Interviewer: The target is the Actinomycetes protein "Bacteriocin-protection, YdeI or OmpD-Associated".

Target sequence, possibly a single domain: MNEITARNAAEWEAWLAAHHDTTKEVWIRTAKKHSGIESIRPDEATEVALCFGWIDSHRRRVDETWFLQRYSPRRKGSHWSAANLTLAAQLIAAGRMRPAGLAEFTRAR

Starting nanobody sequence: EVQLLESGGGEVQPGGSLRLSCAASGFTFSSYLMSWYRQAPGKQREWVSMITTSGITIYAESVKGRFTISRDNAKNTLYLQMSSLRAEDTAVYYCARIDMSSRGGLVYKRQWYWGQGTLVTVKP

Folding the sequences together gives this model.
Amino acid sequence: MNEITARNAAEWEAWLAAHHDTTKEVWIRTAKKHSGIESIRPDEATEVALCFGWIDSHRRRVDETWFLQRYSPRRKGSHWSAANLTLAAQLIAAGRMRPAGLAEFTRAR
Amino acid sequence: EVQLLESGGGEVQPGGSLRLSCAASGFTFSSYLMSWYRQAPGKQREWVSMITTSGITIYAESVKGRFTISRDNAKNTLYLQMSSLRAEDTAVYYCARIDMSSRGGLVYKRQWYWGQGTLVTVKP
């Protein structure tokens, strides 16, 4: 199981920039909000993932402080939820979408 | 070169309707996703709606249910049907083509192509 930590969106974005086109999955070890530990929030992590054509999936509890959130490249032909289509369009409109994310969005049918 | 020309703006009463058009030339229109943006006085340009090459339509929450984006690839024309207009919809409306490209990996460049805009005024 490939596991990393990310304190913020910049660290997660840097990991994706280096690995998004060669890695098949990663789990982010994420601190729960009440812990006070600096850790990327799941909604922010998902937003960054969409910029690279990646998507969140399974979440696994570790303990009272930590959980693991899985991210992987979007599979060919996968269904786009209305929420993800809207988020992707907003990212494109804001100039935040990367070529890999735009390519996946363009394939949406 | 890419050219976009918006038309159809004007004055309208609250609750009224307008249809905007964007005539496109200089590129293969059917091959690009297209968008509408707007800019109210003193505000940043904001995204309104997007239509993909396959016809998926997406809207900003503020206009969902009131605006309809469409395209006619045979006429190289993008449309925005606006209904139930409100004072806050007053803005210059822009047609846009957004390109993104990469070279040899992570390097990436965005380019927007804009029209001159068409003014929509919804009376108070």

Designer: Every structure and binding outcome here comes from a model, not from a measurement.

Interviewer: The first trial is I58F, numbering sequentially along each chain. What happens?

Designer: It is predicted to destabilize the complex relative to the template, our running best design. In the binder's CDR2, Ile58 rests against the target's Leu85, Thr86, Ala89 and Phe105. With phenylalanine the binder cannot be placed reliably, perhaps because the ring needs more room than these helical residues leave.

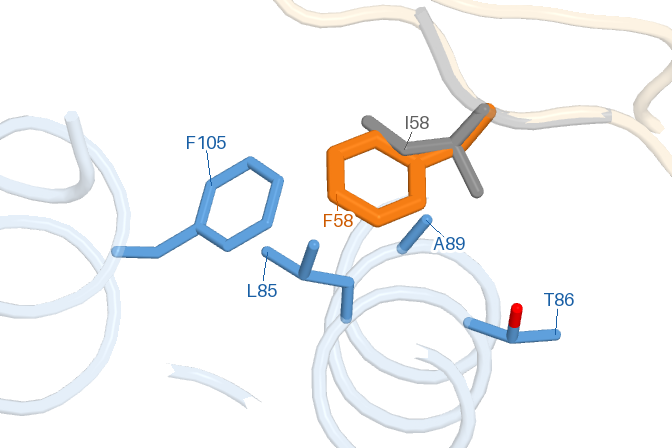
I58F laid onto the template's pose, with the old side chain gray, the new one orange, and target Leu85, Thr86, Ala89 and Phe105 blue. Only one of the repeated predictions is pictured each time, with dashes for its possible hydrogen bonds; some don't hold up in repeat predictions, and the text doesn't count them.

Interviewer: What about M100L, in CDR3?

Designer: That comes out behind in the prediction. Met100 touches the target's Met97 and Leu102, while the variant has no dependable pose. Leucine is also hydrophobic, so the site may prefer methionine's flexible, unbranched shape.

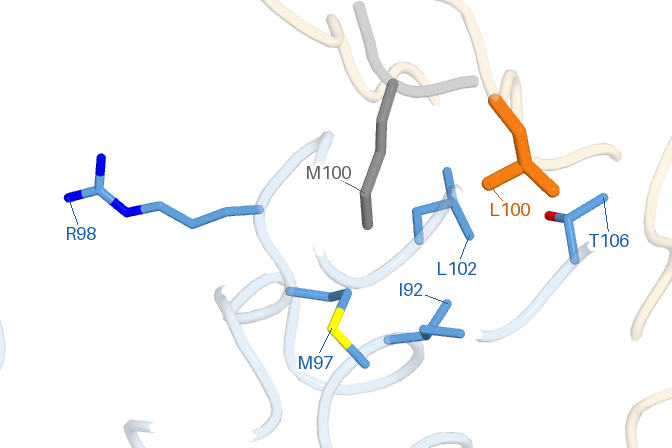
M100L on the template's pose, near target Met97, Arg98 and Leu102.

Interviewer: How does T52F fare?

Designer: It is computed to be unfavorable. Thr52 in CDR2 lies against the target's Phe105. Two aromatic rings can stack, but no trustworthy arrangement emerges here, which suggests limited space.

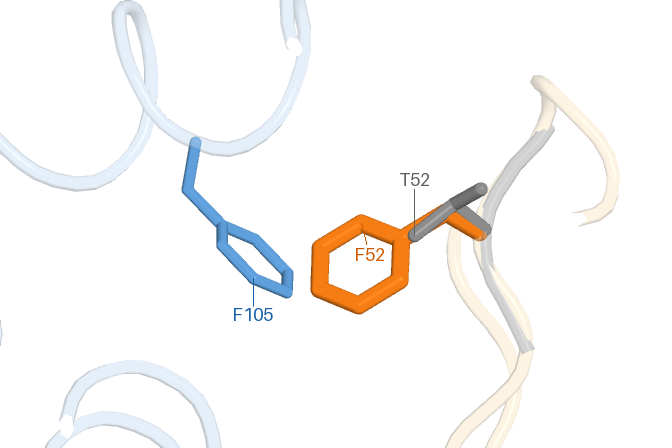
T52F on the template's pose, beside target Phe105.

Interviewer: And I58R?

Designer: Arginine is inferior by the score, and the binder's placement becomes uncertain. Ile58 meets a largely nonpolar target patch around Leu85, Ala89 and Phe105, where a long, charged side chain would probably be costly to bury.

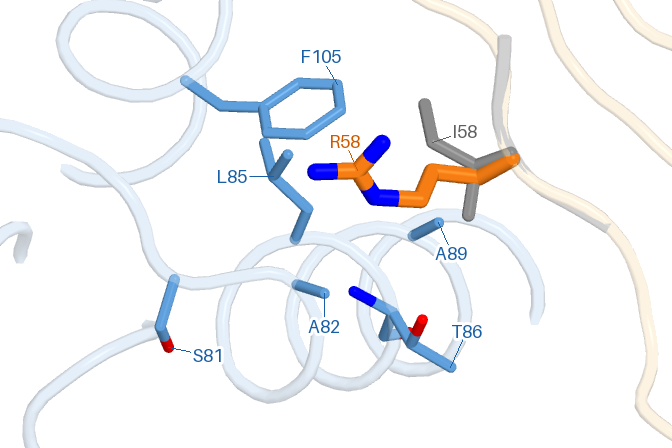
I58R on the template's pose, among target Ser81, Ala82, Leu85, Thr86, Ala89 and Phe105.

Interviewer: What does I58L do?

Designer: It is expected to reduce affinity. Leucine matches isoleucine in size but branches farther from the backbone. That may spoil the fit against the target's Leu85 and Ala89, though there is no reliable pose to confirm it.

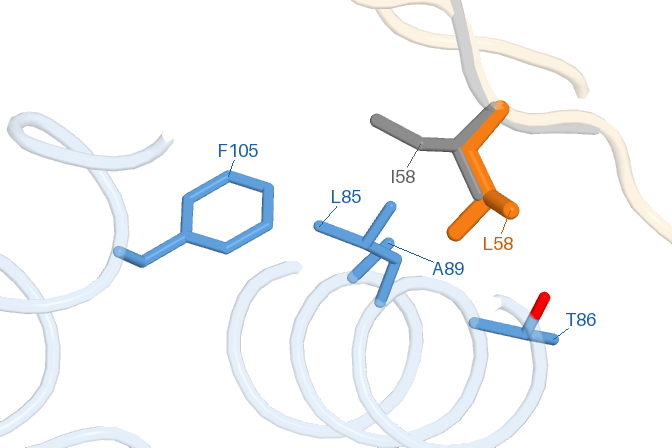
I58L on the template's pose, with target Leu85, Thr86, Ala89 and Phe105.

Interviewer: Where does M50V rank?

Designer: Behind the template in the prediction. Met50 in CDR2 reaches a hydrophobic cluster formed by the target's Ala89, Ile92 and Phe105. Valine's contacts are unresolved, but it may be too short to span that cluster.

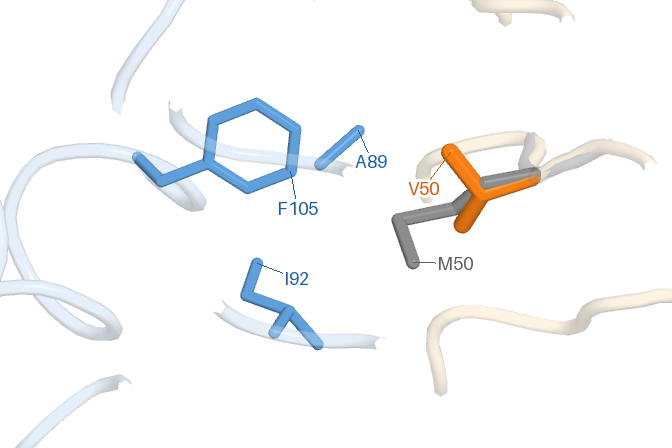
M50V on the template's pose, facing target Ala89, Ile92 and Phe105.

Interviewer: And M50W at the same position?

Designer: Tryptophan is predicted to destabilize the complex, and no convincing pose results. Methionine can bend to fit among the target's Ala89, Ile92 and Phe105, whereas a rigid double ring probably crowds them.

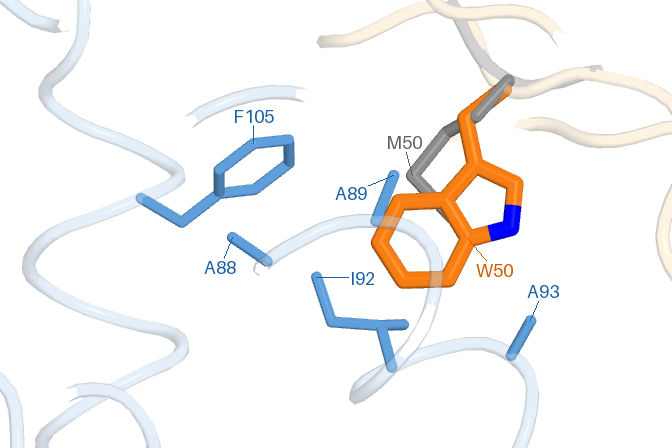
M50W on the template's pose, near target Ala89, Ile92, Ala93 and Phe105.

Interviewer: What comes of S54D?

Designer: The edit is computed to be unfavorable. Ser54 in CDR2 hydrogen-bonds to the backbone of the target's Ala108 and touches Arg109. Aspartate could in principle pair with that arginine, but the model settles on no pose that would support this. A carboxylate may sit poorly so near the target's backbone.

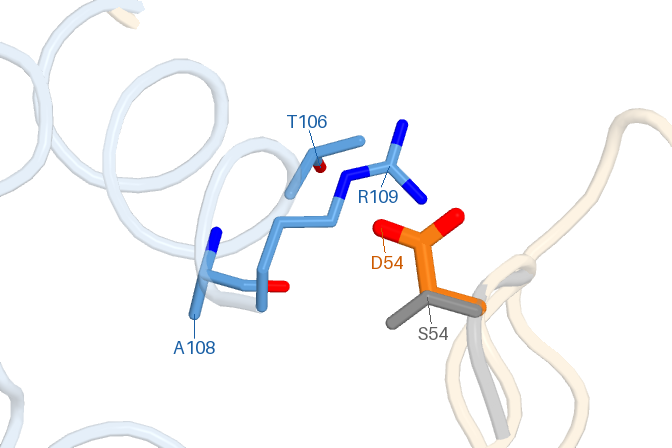
S54D on the template's pose, beside target Thr106, Ala108 and Arg109.

Interviewer: How does M50Q compare?

Designer: It is inferior by the score, with an uncertain binding geometry. Glutamine has roughly methionine's reach but ends in a polar amide. I infer that the target's Ala89, Ile92 and Phe105 call for hydrophobic character as well as length.

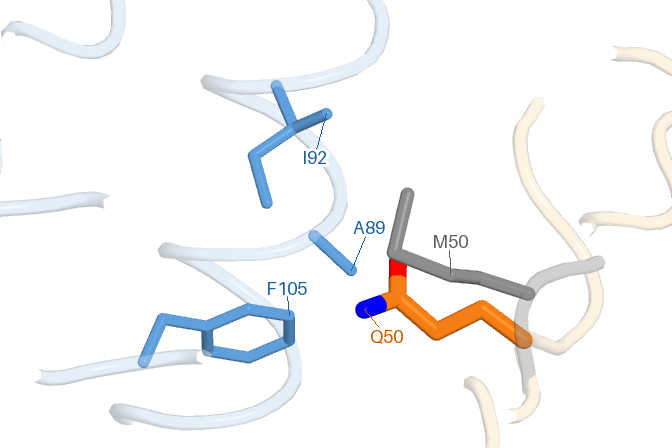
M50Q with target Ala89, Ile92 and Phe105.

Interviewer: What is the result for S54G?

Designer: It comes out ahead in the prediction and becomes the template. Serine's hydrogen bond to the target's Ala108 disappears, and Gly54 only grazes Thr106, Ala108 and Arg109. The binder's framework Trp47 also loses contact with the target's Gln90. Those losses do not explain a gain. Possibly glycine lets CDR2 adopt a backbone shape that is harder for serine or aspartate.

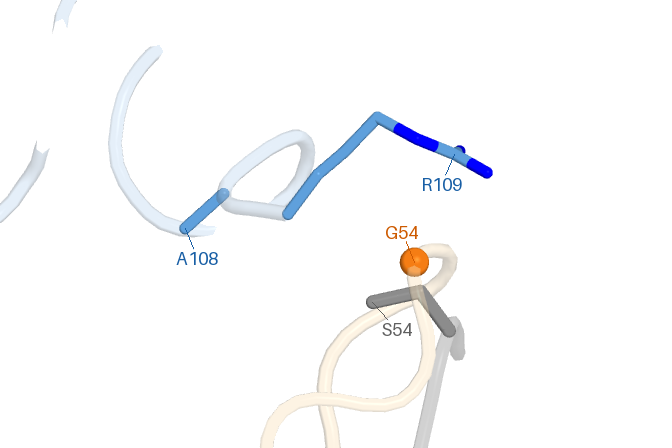
S54G with target Ala108 and Arg109.

Interviewer: What does M50V do on this template?

Designer: It is predicted to destabilize the complex greatly. Met50 still contacts the target's Ala89, Ile92 and Phe105, and valine again yields no credible pose. Gly54 apparently does not make up for the shorter side chain.

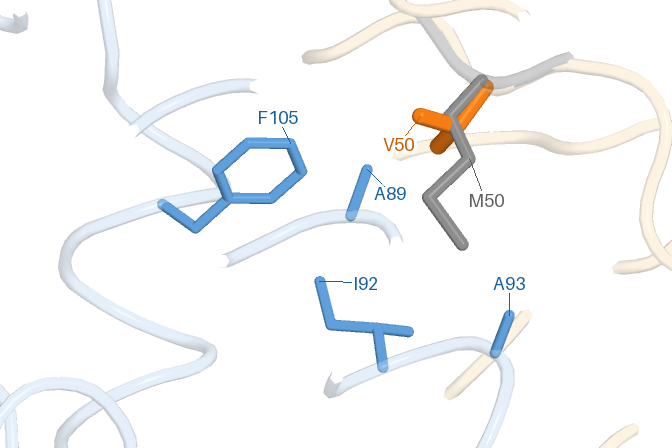
M50V on the Gly54 template's pose, near target Ala89, Ile92, Ala93 and Phe105.

Interviewer: How about L33Q, in CDR1?

Designer: That falls far behind in the prediction. Leu33 leans on the target's Phe105, and with glutamine the binder's position is in doubt. An amide is probably a poor substitute for leucine's nonpolar cover of that ring.

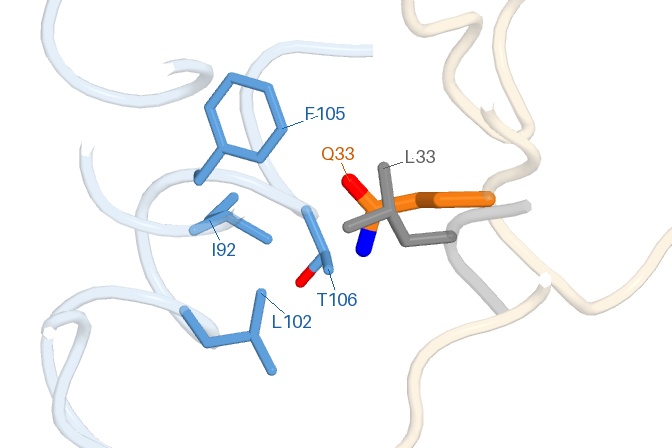
L33Q with target Ile92, Leu102, Phe105 and Thr106.

Interviewer: And L33N?

Designer: Asparagine is expected to reduce affinity, though less severely than glutamine. It also puts a polar group where leucine meets the target's Phe105. Neither variant has a dependable pose, so contacts cannot explain the difference between them.

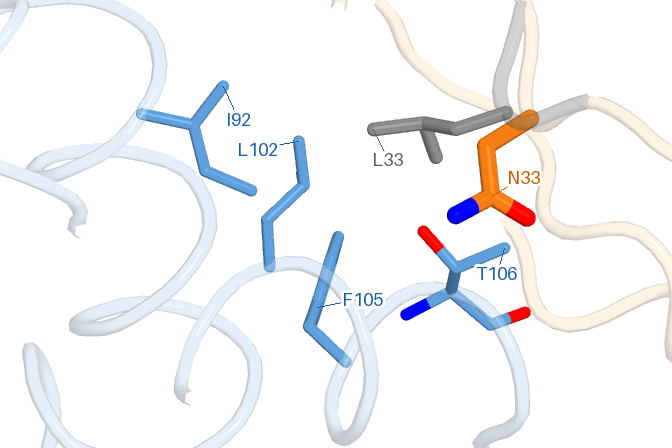
L33N on the template's pose, near target Ile92, Leu102, Phe105 and Thr106.

Interviewer: What happens with M50T?

Designer: It is computed to be strongly unfavorable, leaving the binder without a clear placement. Threonine is both short and polar, so it plausibly lacks the reach and the hydrophobic surface that Met50 offers the target's Ala89, Ile92 and Phe105.

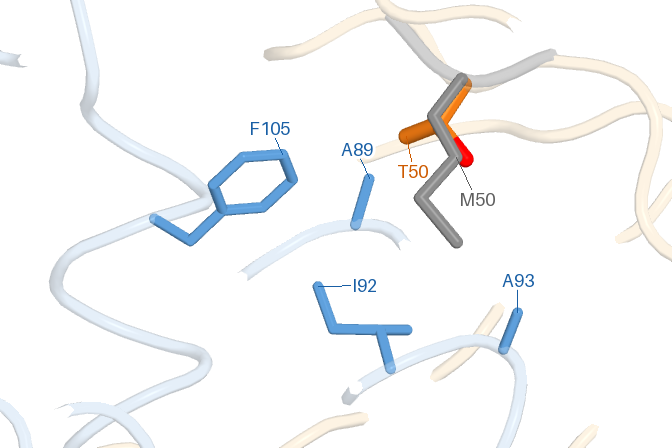
M50T on the template's pose, facing target Ala89, Ile92, Ala93 and Phe105.

Interviewer: How does Q111Y, in CDR3, fare?

Designer: It is far superior by the score and joins Gly54 in the template. Neither Gln111 nor Tyr111 touches the target consistently, so contacts do not account for this. Tyrosine might help hold CDR3 in a suitable shape, but that is conjecture.

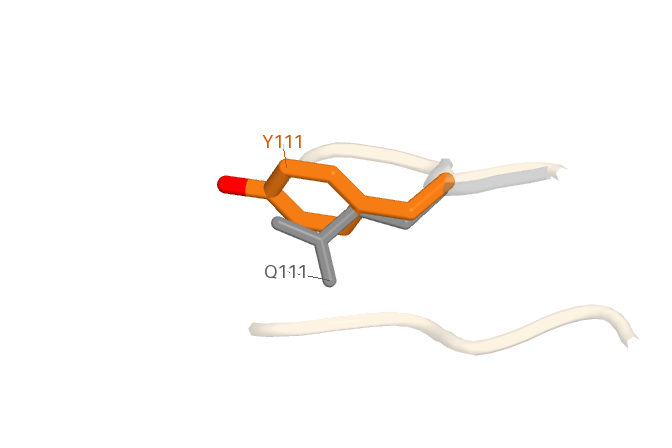
Q111Y, with no target residue close enough to be drawn.

Interviewer: What about Y108D?

Designer: It comes out behind in the prediction. Tyr108 in CDR3 lies against the target's Arg98 and Pro99, while aspartate keeps no lasting contact and the pose shifts. The binder's Thr52 loses its hydrogen bond to the backbone of target Ala108, and its Thr53 loses those to the backbone of target Thr106.

New contacts form from the binder's Trp47, Ile58 and Leu106 to the target's Gln90, Thr86 and Ile92, respectively, but they apparently do not compensate. The tyrosine ring may help orient the whole binder, including CDR2.

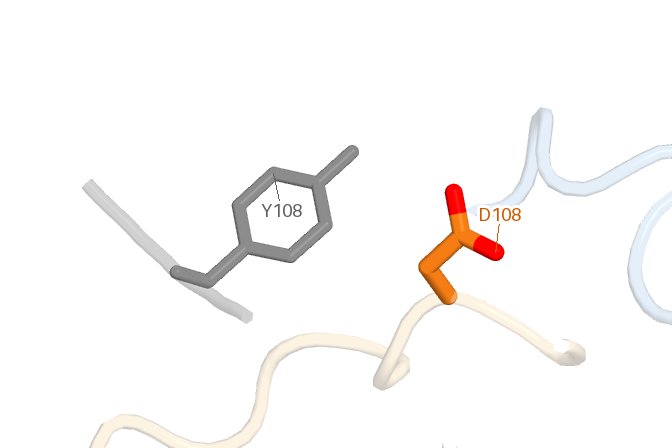
Y108D with the old binder laid onto the new pose and no target residue close enough to be drawn.

Interviewer: What does I58W give?

Designer: Tryptophan is expected to reduce affinity sharply. In this template Ile58 contacts the target's Leu85, Ala89 and Phe105, and the variant cannot be positioned with any certainty. As with phenylalanine, excess bulk is a likely cause.

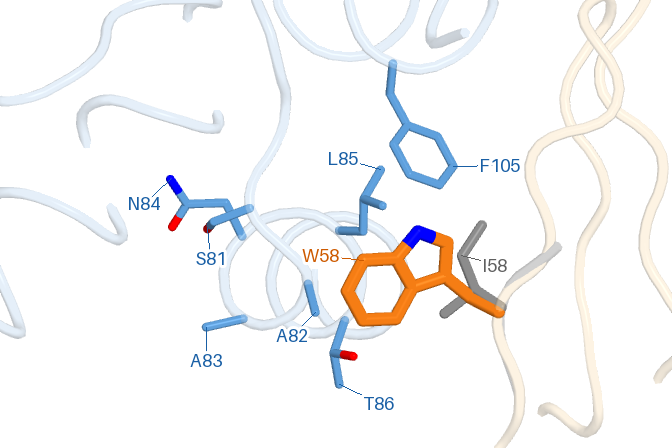
I58W on the template's pose, near target Ser81, Ala82, Leu85, Thr86 and Phe105.

Interviewer: And I58V?

Designer: Valine is predicted to stabilize the complex, and the edit is kept. Val58 touches the same target residues as Ile58, namely Leu85, Ala89 and Phe105, so no new partner explains the gain. Valine retains isoleucine's branching next to the backbone with one carbon fewer. Since leucine, phenylalanine, arginine and tryptophan all trail their templates, I infer that the site prefers a compact, beta-branched side chain.

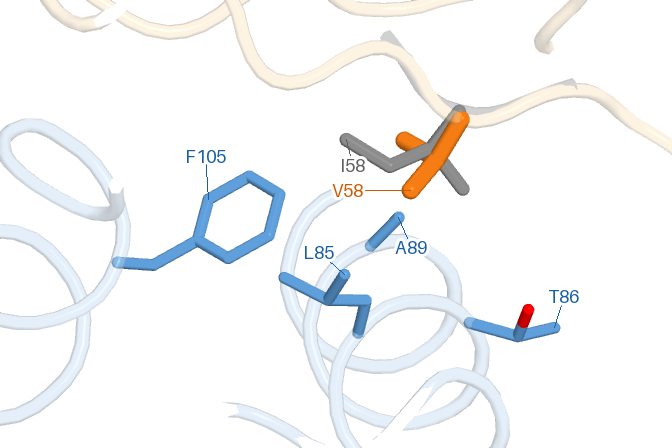
I58V with target Leu85, Thr86, Ala89 and Phe105.

Interviewer: Which design is best overall?

Designer: S54G/I58V/Q111Y. It comes out far ahead of the start in the prediction, and its interface is modelled with confidence.

Its sequence is: EVQLLESGGGEVQPGGSLRLSCAASGFTFSSYLMSWYRQAPGKQREWVSMITTGGITVYAESVKGRFTISRDNAKNTLYLQMSSLRAEDTAVYYCARIDMSSRGGLVYKRYWYWGQGTLVTVKP

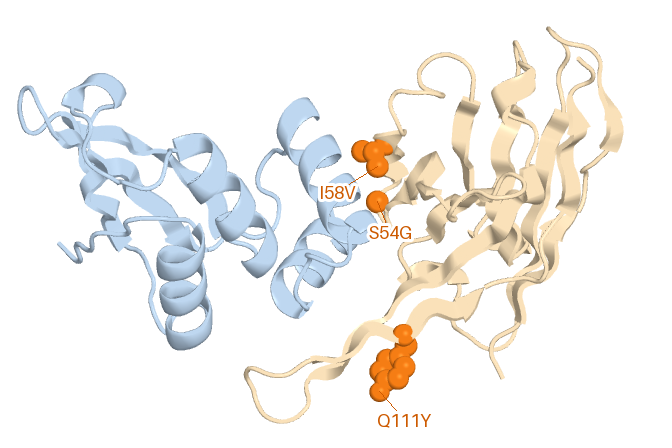
The whole final complex, with the target pale blue, the binder pale orange and the S54G/I58V/Q111Y positions as orange spheres.

Interviewer: What does this target want from a binder?

Designer: The predictions favor closely fitted nonpolar side chains over the target's helical surface of Leu85, Ala89, Ile92, Leu102 and Phe105. On the binder, that means leucine at 33, flexible methionines at 50 and 100, and compact valine at 58, with a small threonine at 52 beside the target's Phe105.

Around that core, the modelled binder hydrogen-bonds to the target's backbone: Thr52 to Ala108, Thr53 to Thr106, and Arg110 to Gly95, though no trial varies binder positions 53 or 110. The predictions also favor the binder's Tyr108 against the target's Arg98 and Pro99, along with glycine at 54 and tyrosine at 111, both of which may act through loop shape.

They argue against polar replacements at 33 and 50, large rings at 50, 52 and 58, and shortening Met50. They likewise disfavor aspartate at 54 or 108, arginine at 58, and even a conservative change to leucine at 58 or 100.